# Antibody mutations at a strand-and-loop surface of a beta flower protein

The surface covered by the binder combined tyrosines and tryptophans on beta strands with neighbouring loops rich in small and polar residues. It belonged to a 4-fold beta flower protein from Eubacteriales, and the binder was an antibody Fv.

Target sequence: MTTYFYDQKSGNPVCYSSNAKDYYTMNGVAYAYVKNGYWYSYKDNSWIGWQKDNWLYDSNGNPLYFTEKR

Starting design: VH: EVQLVESGGGLVQPGGSLRLSCAASGFTISESIMHWVRQAPGKGLEWVASIVPGPGFTSYADSVKGRFTISADTSKNTAYLQMNSLRAEDTAVYYCARQDMSTPGRYGGFNTMEYWGQGTLVTVSS VL: DIQMTQSPSSLSASVGDRVTITCRASQSVDIYVAWYQQKPGKAPKLLIYSASSLQSGVPSRFSGSRSGTDFTLTISSLQPEDFATYYCQQKNKYPWTFGQGTKVEIK

Backbone model:
Amino acid sequence: MTTYFYDQKSGNPVCYSSNAKDYYTMNGVAYAYVKNGYWYSYKDNSWIGWQKDNWLYDSNGNPLYFTEKR
Amino acid sequence: EVQLVESGGGLVQPGGSLRLSCAASGFTISESIMHWVRQAPGKGLEWVASIVPGPGFTSYADSVKGRFTISADTSKNTAYLQMNSLRAEDTAVYYCARQDMSTPGRYGGFNTMEYWGQGTLVTVSS
Amino acid sequence: DIQMTQSPSSLSASVGDRVTITCRASQSVDIYVAWYQQKPGKAPKLLIYSASSLQSGVPSRFSGSRSGTDFTLTISSLQPEDFATYYCQQKNKYPWTFGQGTKVEIK
């Protein structure tokens, strides 16, 4: 089952995953990996944000992306 | 019921060091972003540093980078500010503040520094 | 760094007056601006978050608004307990920055 995350402002899809652990850009490029709800960049292992339920928050605590509730 | 209590302030000579503590109760700091904000006498507020305890993310104001270190001990529910190489311009009341990240949903991400401690005074003088 | 330019730096007003304080961001901060009230010897108190959202327990005479990078705090009818210093603050991007403050004094 594919999980999509959408940009908070635009509502456009940003990334997707088939396993909720490895996320890819909509062009299929490796984007982020997830450990215990913390998202890290595949590019440089930097912390991207903090997932709480169906919302991802950035380092300022501001909403960044969301997914649909199941 | 949420409380933040700062401690560790005092008088110190230039070049000296102090460690501030922010003891939290009524919430778990692992579900928060913790901040230090300072205010020099008669002056405005200046953000100093932030920590997200889980991933260990930290950020610092340019005026303190390389001299101050923010940290957290989740087992003691306490945040710290280690201040080294202190200067006269570091003289201020230091507040710790909480940004609550425990509430899921869109509105949980809009929170900011809603709970503040009473502050602890740091005086850097020869 | 994002500068928050707050105006005026001080003002004098009477009880019952409508008071407006303005804060301009040097670049886009979206809606991520908060307003704080501070009385002498006390910690700041959050009034407004996300530009226009009223914090729980804050009287409804306080309101916030946004027009682009311009943010406004309004007190519709000033009360004796509102004489204080007010700060805006952006949390769009680290380093977080405050405006320089506005002291509201009794006329």

All structures and binding effects described here were computed rather than measured. Residues were numbered sequentially along each chain, without an antibody numbering scheme. Each trial was built on and compared with the template, meaning the best design up to that point.

## 1. Heavy-chain G54A and F57R

The variant with heavy-chain G54A and F57R had far lower predicted affinity than the template. In CDR-H2, G54 had grazed target Y38, while F57 had rested against target W47 and S59. Replacing a ring with a flexible cation may have weakened that packing, but no reliable pose emerged to show it.

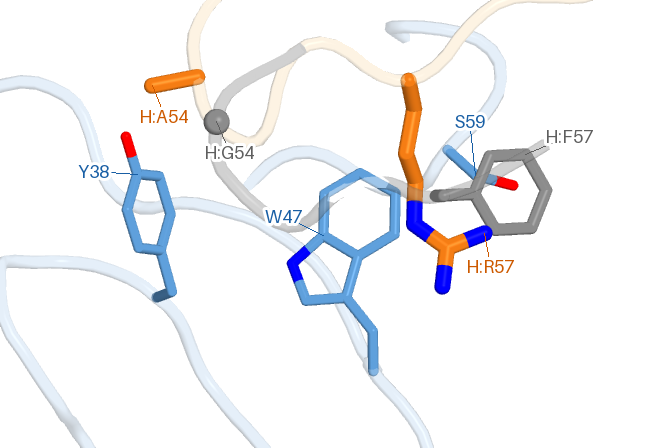
Heavy-chain F57R and G54A near target Y38, W47 and S59, with old side chains gray, new ones orange and target residues blue. Each close-up shows one of several predicted models, with close polar atoms joined by dashes; the discussion ignores those that don't recur across predictions.

## 2. Heavy-chain E31F and F57T, light-chain W96Q

With heavy-chain E31F and F57T and light-chain W96Q in place, predicted binding was much weaker. E31 had only brushed target W50, but F57 had lain against target W47, and W96 had packed against and hydrogen-bonded to target N60. Losing two aromatic contacts was a plausible cause, although the variant could not be placed with confidence.

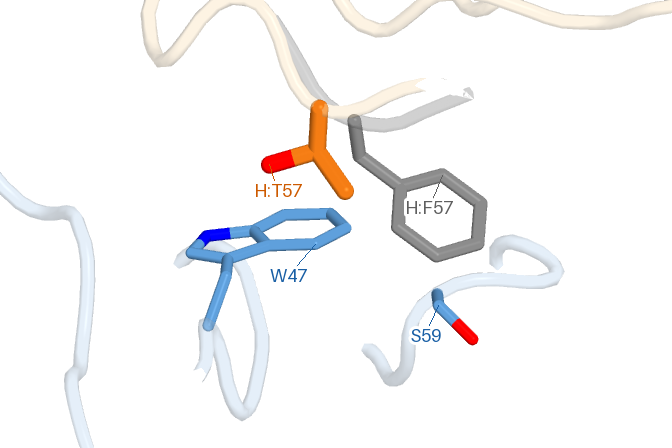
Heavy-chain F57T beside target W47 and S59.

## 3. Light-chain N92D and Y94N

Once the binder acquired light-chain N92D and Y94N, the complex was predicted to be less stable. In CDR-L3, the backbone of N92 had bonded to target N60, while Y94 had covered target S59 and N60 and bonded to the S59 backbone. The shorter asparagine probably covered less of this loop, though the new pose was uncertain.

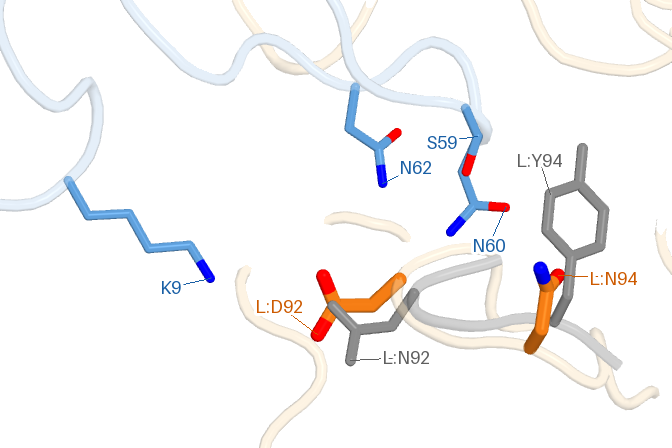
Light-chain N92D and Y94N with target K9, S59, N60 and N62.

## 4. Heavy-chain V52Q and P55A, light-chain N92S

Predicted binding after heavy-chain V52Q and P55A and light-chain N92S was much stronger, and all three entered the template. A55 retained the proline's packing against target Y38 and W47 and added a backbone hydrogen bond to target Y40. Alanine has the backbone NH that proline lacks, which may explain the new bond. Q52 kept contact with target W47 but lost W50, and S92 preserved the backbone bond to target N60. The individual contributions were not separated.

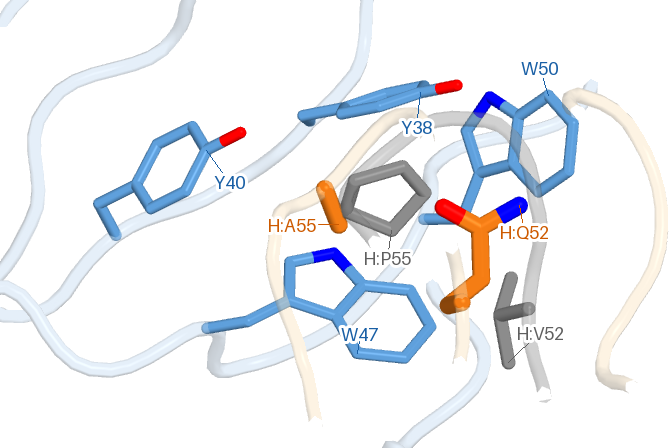
Heavy-chain P55A and V52Q with target Y38, Y40, W47 and W50.

## 5. Heavy-chain S102Y and Y107D

The net result of heavy-chain S102Y and Y107D was improved predicted binding, and both were carried forward. In CDR-H3, S102 had scarcely reached target K52, whereas Y102 lay against target W50 and K52, as suits a ring beside an indole and a lysine's aliphatic stem. Heavy-chain M101 also gained a backbone bond to target W50. Neither Y107 nor D107 made a steady contact, so that mutation's role was unclear.

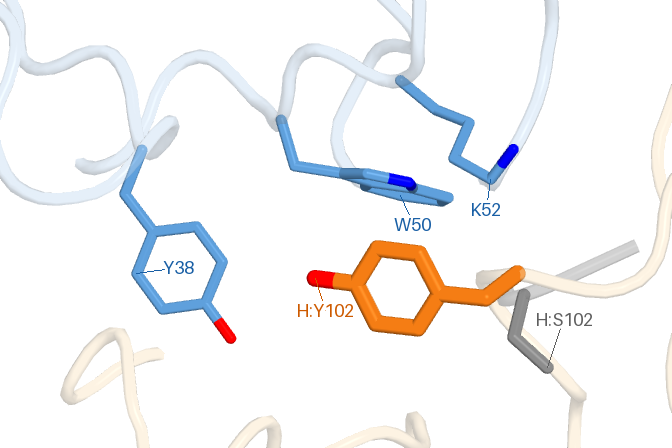
Heavy-chain S102Y with target Y38, W50 and K52.

## 6. Heavy-chain Y102G, light-chain S92E

The variant with heavy-chain Y102G and light-chain S92E had reduced predicted affinity. Glycine gave up the packing against target W50 and K52, while E92 kept the backbone bond to target N60. Heavy-chain M101 lost its contact with target W47 and its bond to W50, and heavy-chain G108 lost its bond to target Y57, suggesting a wider loosening of CDR-H3.

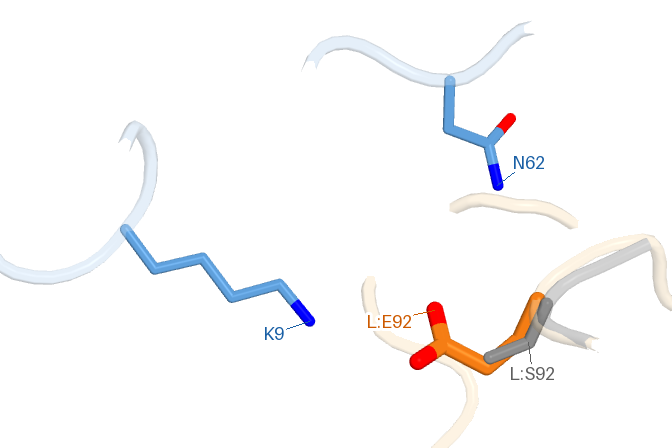
Light-chain S92E with target K9 and N62.

## 7. Heavy-chain G54D and F57S, light-chain Y94W

With heavy-chain G54D and F57S and light-chain Y94W in place, modelled binding was far weaker. D54 gained packing and a hydrogen bond with target Y38, and W94 bonded to target S59 and N60. However, S57 touched only target W47, and heavy-chain A55 lost its packing against target Y38 and its bond to Y40. The new bonds apparently did not offset the disturbance of CDR-H2.

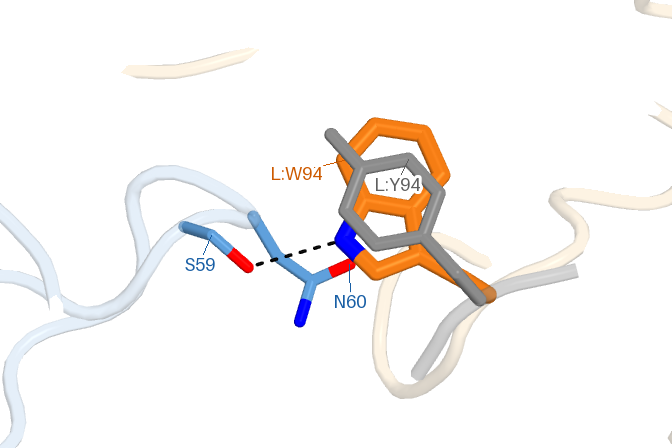
Light-chain Y94W beside target S59 and N60.

## 8. Heavy-chain Q99M and G109D

Given heavy-chain Q99M and G109D, the complex was predicted to be more stable, and this variant became the template. M99 traded the glutamine's bond to the target N60 backbone for packing against N60 and G61, where the target glycine presumably left room for a flexible nonpolar chain. D109 remained peripheral. Elsewhere, heavy-chain T103 gained a backbone bond to target K52, and heavy-chain D107 formed a salt bridge with that lysine despite approaching the like-charged target D53. Either mutation could have settled the loop.

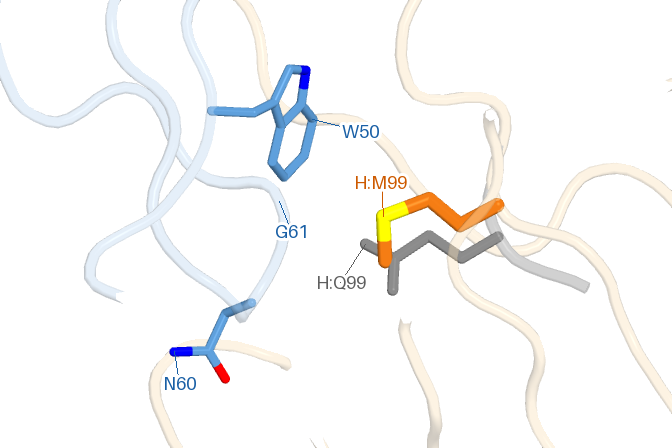
Heavy-chain Q99M with target W50, N60 and G61.

## 9. Light-chain Y32E and Y94N

Computed binding after light-chain Y32E and Y94N was much weaker. Y32, in CDR-L1, had rested on target N62, and Y94 had packed against and bonded to target S59 and N60. No dependable pose was obtained, but the result suggested that this polar loop was better covered by broad rings than by smaller polar groups.

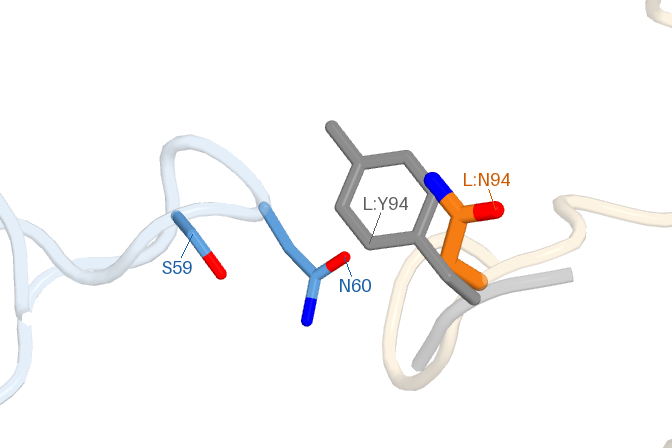
Light-chain Y94N beside target S59 and N60.

## 10. Heavy-chain Y102R, light-chain S92Y

Overall, heavy-chain Y102R and light-chain S92Y gave poorer predicted binding. R102 lost the packing against target W50 and only skimmed target K52, whose positive charge may have repelled it. The salt bridge from heavy-chain D107 to that lysine also disappeared. Y92 kept the backbone bond to target N60.

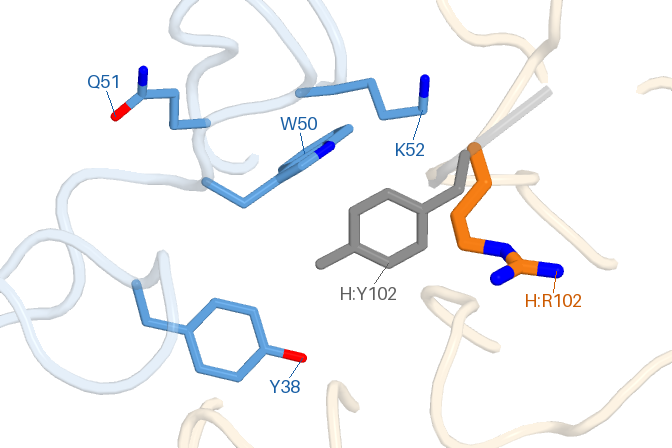
Heavy-chain Y102R with target Y38, W50, Q51 and K52.

## 11. Heavy-chain G54M and F57L

The variant with heavy-chain G54M and F57L had lower predicted affinity. L57 still packed against target W47 and S59, and M54 pressed against target Y38, but heavy-chain A55 lost its bond to target Y40. As in trial 7, a side chain at heavy-chain position 54 may have displaced the neighbouring backbone, though position 57 changed in both trials.

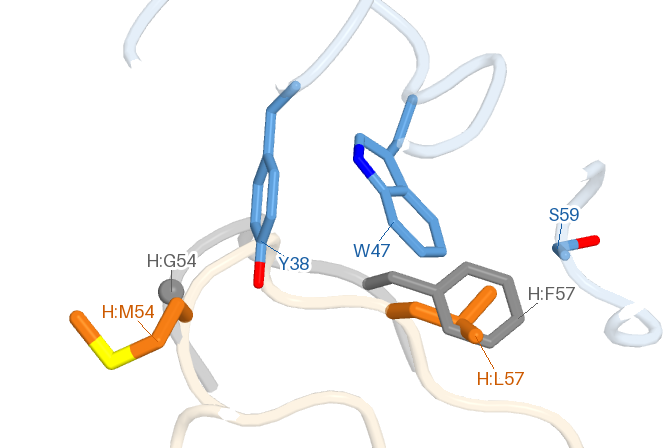
Heavy-chain F57L and G54M with target Y38, W47 and S59.

## 12. Heavy-chain A55V, D107E and N111H

With heavy-chain A55V, D107E and N111H in place, predicted binding was far weaker. V55 still touched target Y38 and W47 but lacked the bond to Y40, E107 lost the salt bridge to target K52, and H111 lost both bonds to the target G61 backbone. The pose shifted, and heavy-chain Q52 and M101 also lost interactions with target Y38. The larger side chains may have fitted poorly where polar contacts required precise spacing.

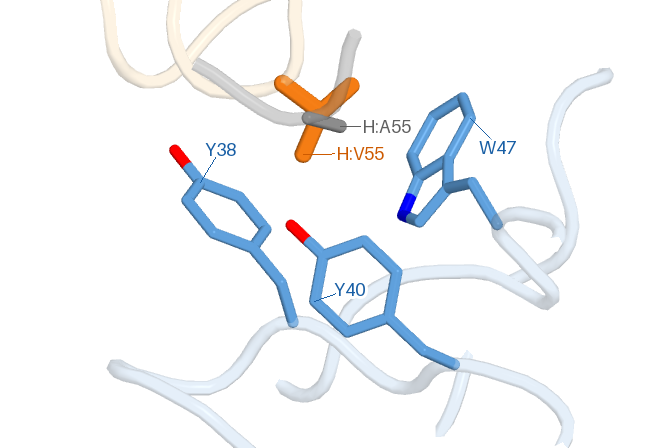
Heavy-chain A55V with target Y38, Y40 and W47.

## 13. Heavy-chain I33E and G108Y, light-chain D30G

When the binder acquired heavy-chain I33E and G108Y and light-chain D30G, the complex was predicted to be much less stable. I33 had packed against target W47 and W50, the G108 backbone had bonded to target Y57, and D30 had formed a salt bridge with target K9. A charge against the tryptophans, crowding in CDR-H3 or the missing ion pair could each have contributed, but the pose was too uncertain to tell.

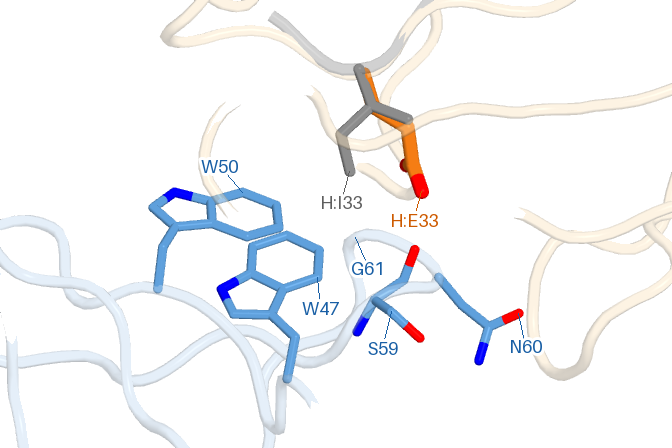
Heavy-chain I33E, with the variant laid onto the template's pose, near target W47, W50, S59, N60 and G61.

## 14. Heavy-chain A55P and Y102G

Modelled binding after heavy-chain A55P and Y102G was much weaker. The restored proline touched target Y38, Y40 and W47 but lacked the bond to Y40, consistent with a role for the backbone NH. G102 lost contact with target W50 and hardly reached K52. Heavy-chain Q52, M101 and T103 also lost interactions, suggesting that both loops were disturbed.

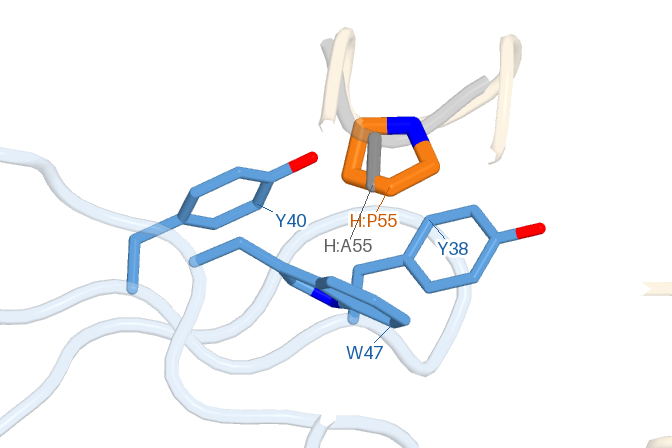
Heavy-chain A55P with target Y38, Y40 and W47.

## 15. Heavy-chain Y102D and T103Y

On balance, heavy-chain Y102D and T103Y gave poorer predicted binding. D102 formed a salt bridge with target K52, but the packing against target W50 and the existing bridge from heavy-chain D107 were lost. Y103 made no steady contact, forfeiting the backbone bond to target K52. Exchanging one ion pair for another apparently did not compensate.

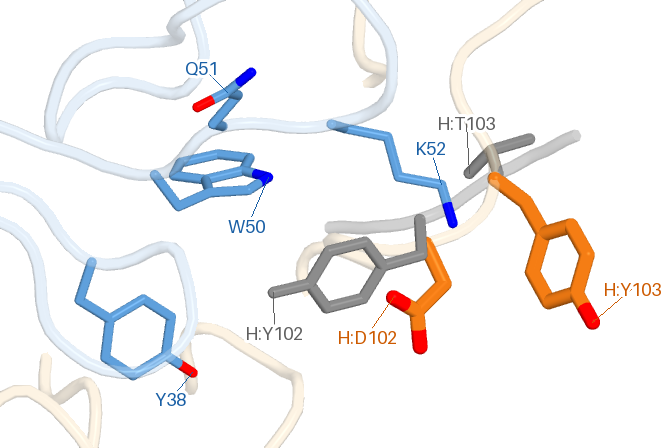
Heavy-chain Y102D and T103Y with target Y38, W50, Q51 and K52.

## 16. Heavy-chain M101Y, light-chain D30S

The variant with heavy-chain M101Y and light-chain D30S had sharply reduced predicted affinity. M101 had packed against target Y38, W47 and W50, whereas Y101 lay against target Y57 and G61 in a shifted pose, and heavy-chain Y102 lost its packing. A rigid ring may not have fitted where methionine could bend. S30 replaced the salt bridge to target K9 with a hydrogen bond.

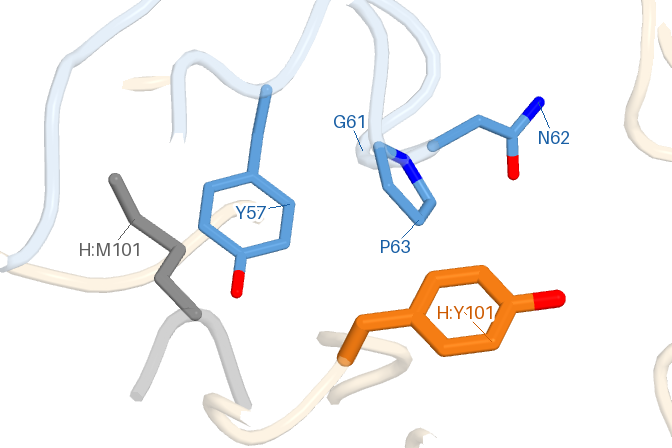
Heavy-chain M101Y, with the old binder laid onto the new pose, near target Y57, G61, N62 and P63.

## 17. Heavy-chain A55Y and M101L

With heavy-chain A55Y and M101L in place, computed binding was far weaker. Y55 reached target N36 and packed against target Y38 and Y40, but lost the W47 contact and the bond to Y40. L101 touched only target W50, perhaps because branched leucine lacked methionine's reach. Heavy-chain T103 and D107 also lost their links to target K52.

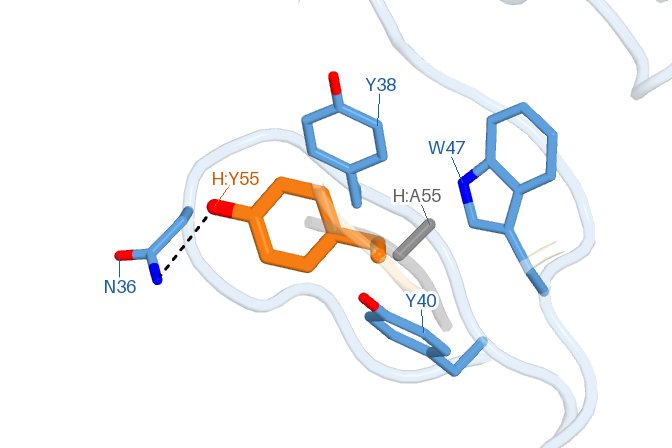
Heavy-chain A55Y with target N36, Y38, Y40 and W47.

## What the predictions favored at this surface

The best design came from trial 8 and had a confidently modelled interface and far stronger predicted binding than the start. It carried heavy-chain V52Q, P55A, Q99M, S102Y, Y107D and G109D, with light-chain N92S.

Final design: VH: EVQLVESGGGLVQPGGSLRLSCAASGFTISESIMHWVRQAPGKGLEWVASIQPGAGFTSYADSVKGRFTISADTSKNTAYLQMNSLRAEDTAVYYCARMDMYTPGRDGDFNTMEYWGQGTLVTVSS VL: DIQMTQSPSSLSASVGDRVTITCRASQSVDIYVAWYQQKPGKAPKLLIYSASSLQSGVPSRFSGSRSGTDFTLTISSLQPEDFATYYCQQKSKYPWTFGQGTKVEIK

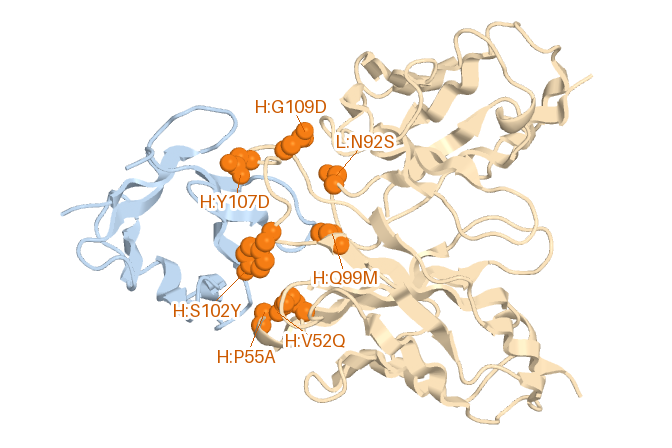
The final complex, with the target pale blue, the binder pale orange and side chains that differ from the start shown as orange spheres.

Because mutations were always combined, each preference remained an inference. Over target Y38, W47 and W50, the predictions favored nonpolar packing from heavy-chain I33, F57 and the flexible M101, with heavy-chain Q52 bonding to target Y38. They favored glycine at heavy-chain position 54 and alanine at 55, whose backbone could reach target Y40. Around target K52, they favored the ring of heavy-chain Y102, the backbone bond from T103 and the short acid D107.

Along the target loop from S59 to N62, the predictions favored aromatic cover from light-chain Y32, Y94 and W96, packing from heavy-chain M99, and hydrogen bonds from heavy-chain N111 and light-chain K91 and S92. Light-chain D30 supplied an acid for target K9. The changes to avoid were bulk at heavy-chain positions 54 and 55, charges against the target tryptophans, replacement of heavy-chain M101, removal of contacting rings, and new contacts gained at the cost of established backbone bonds.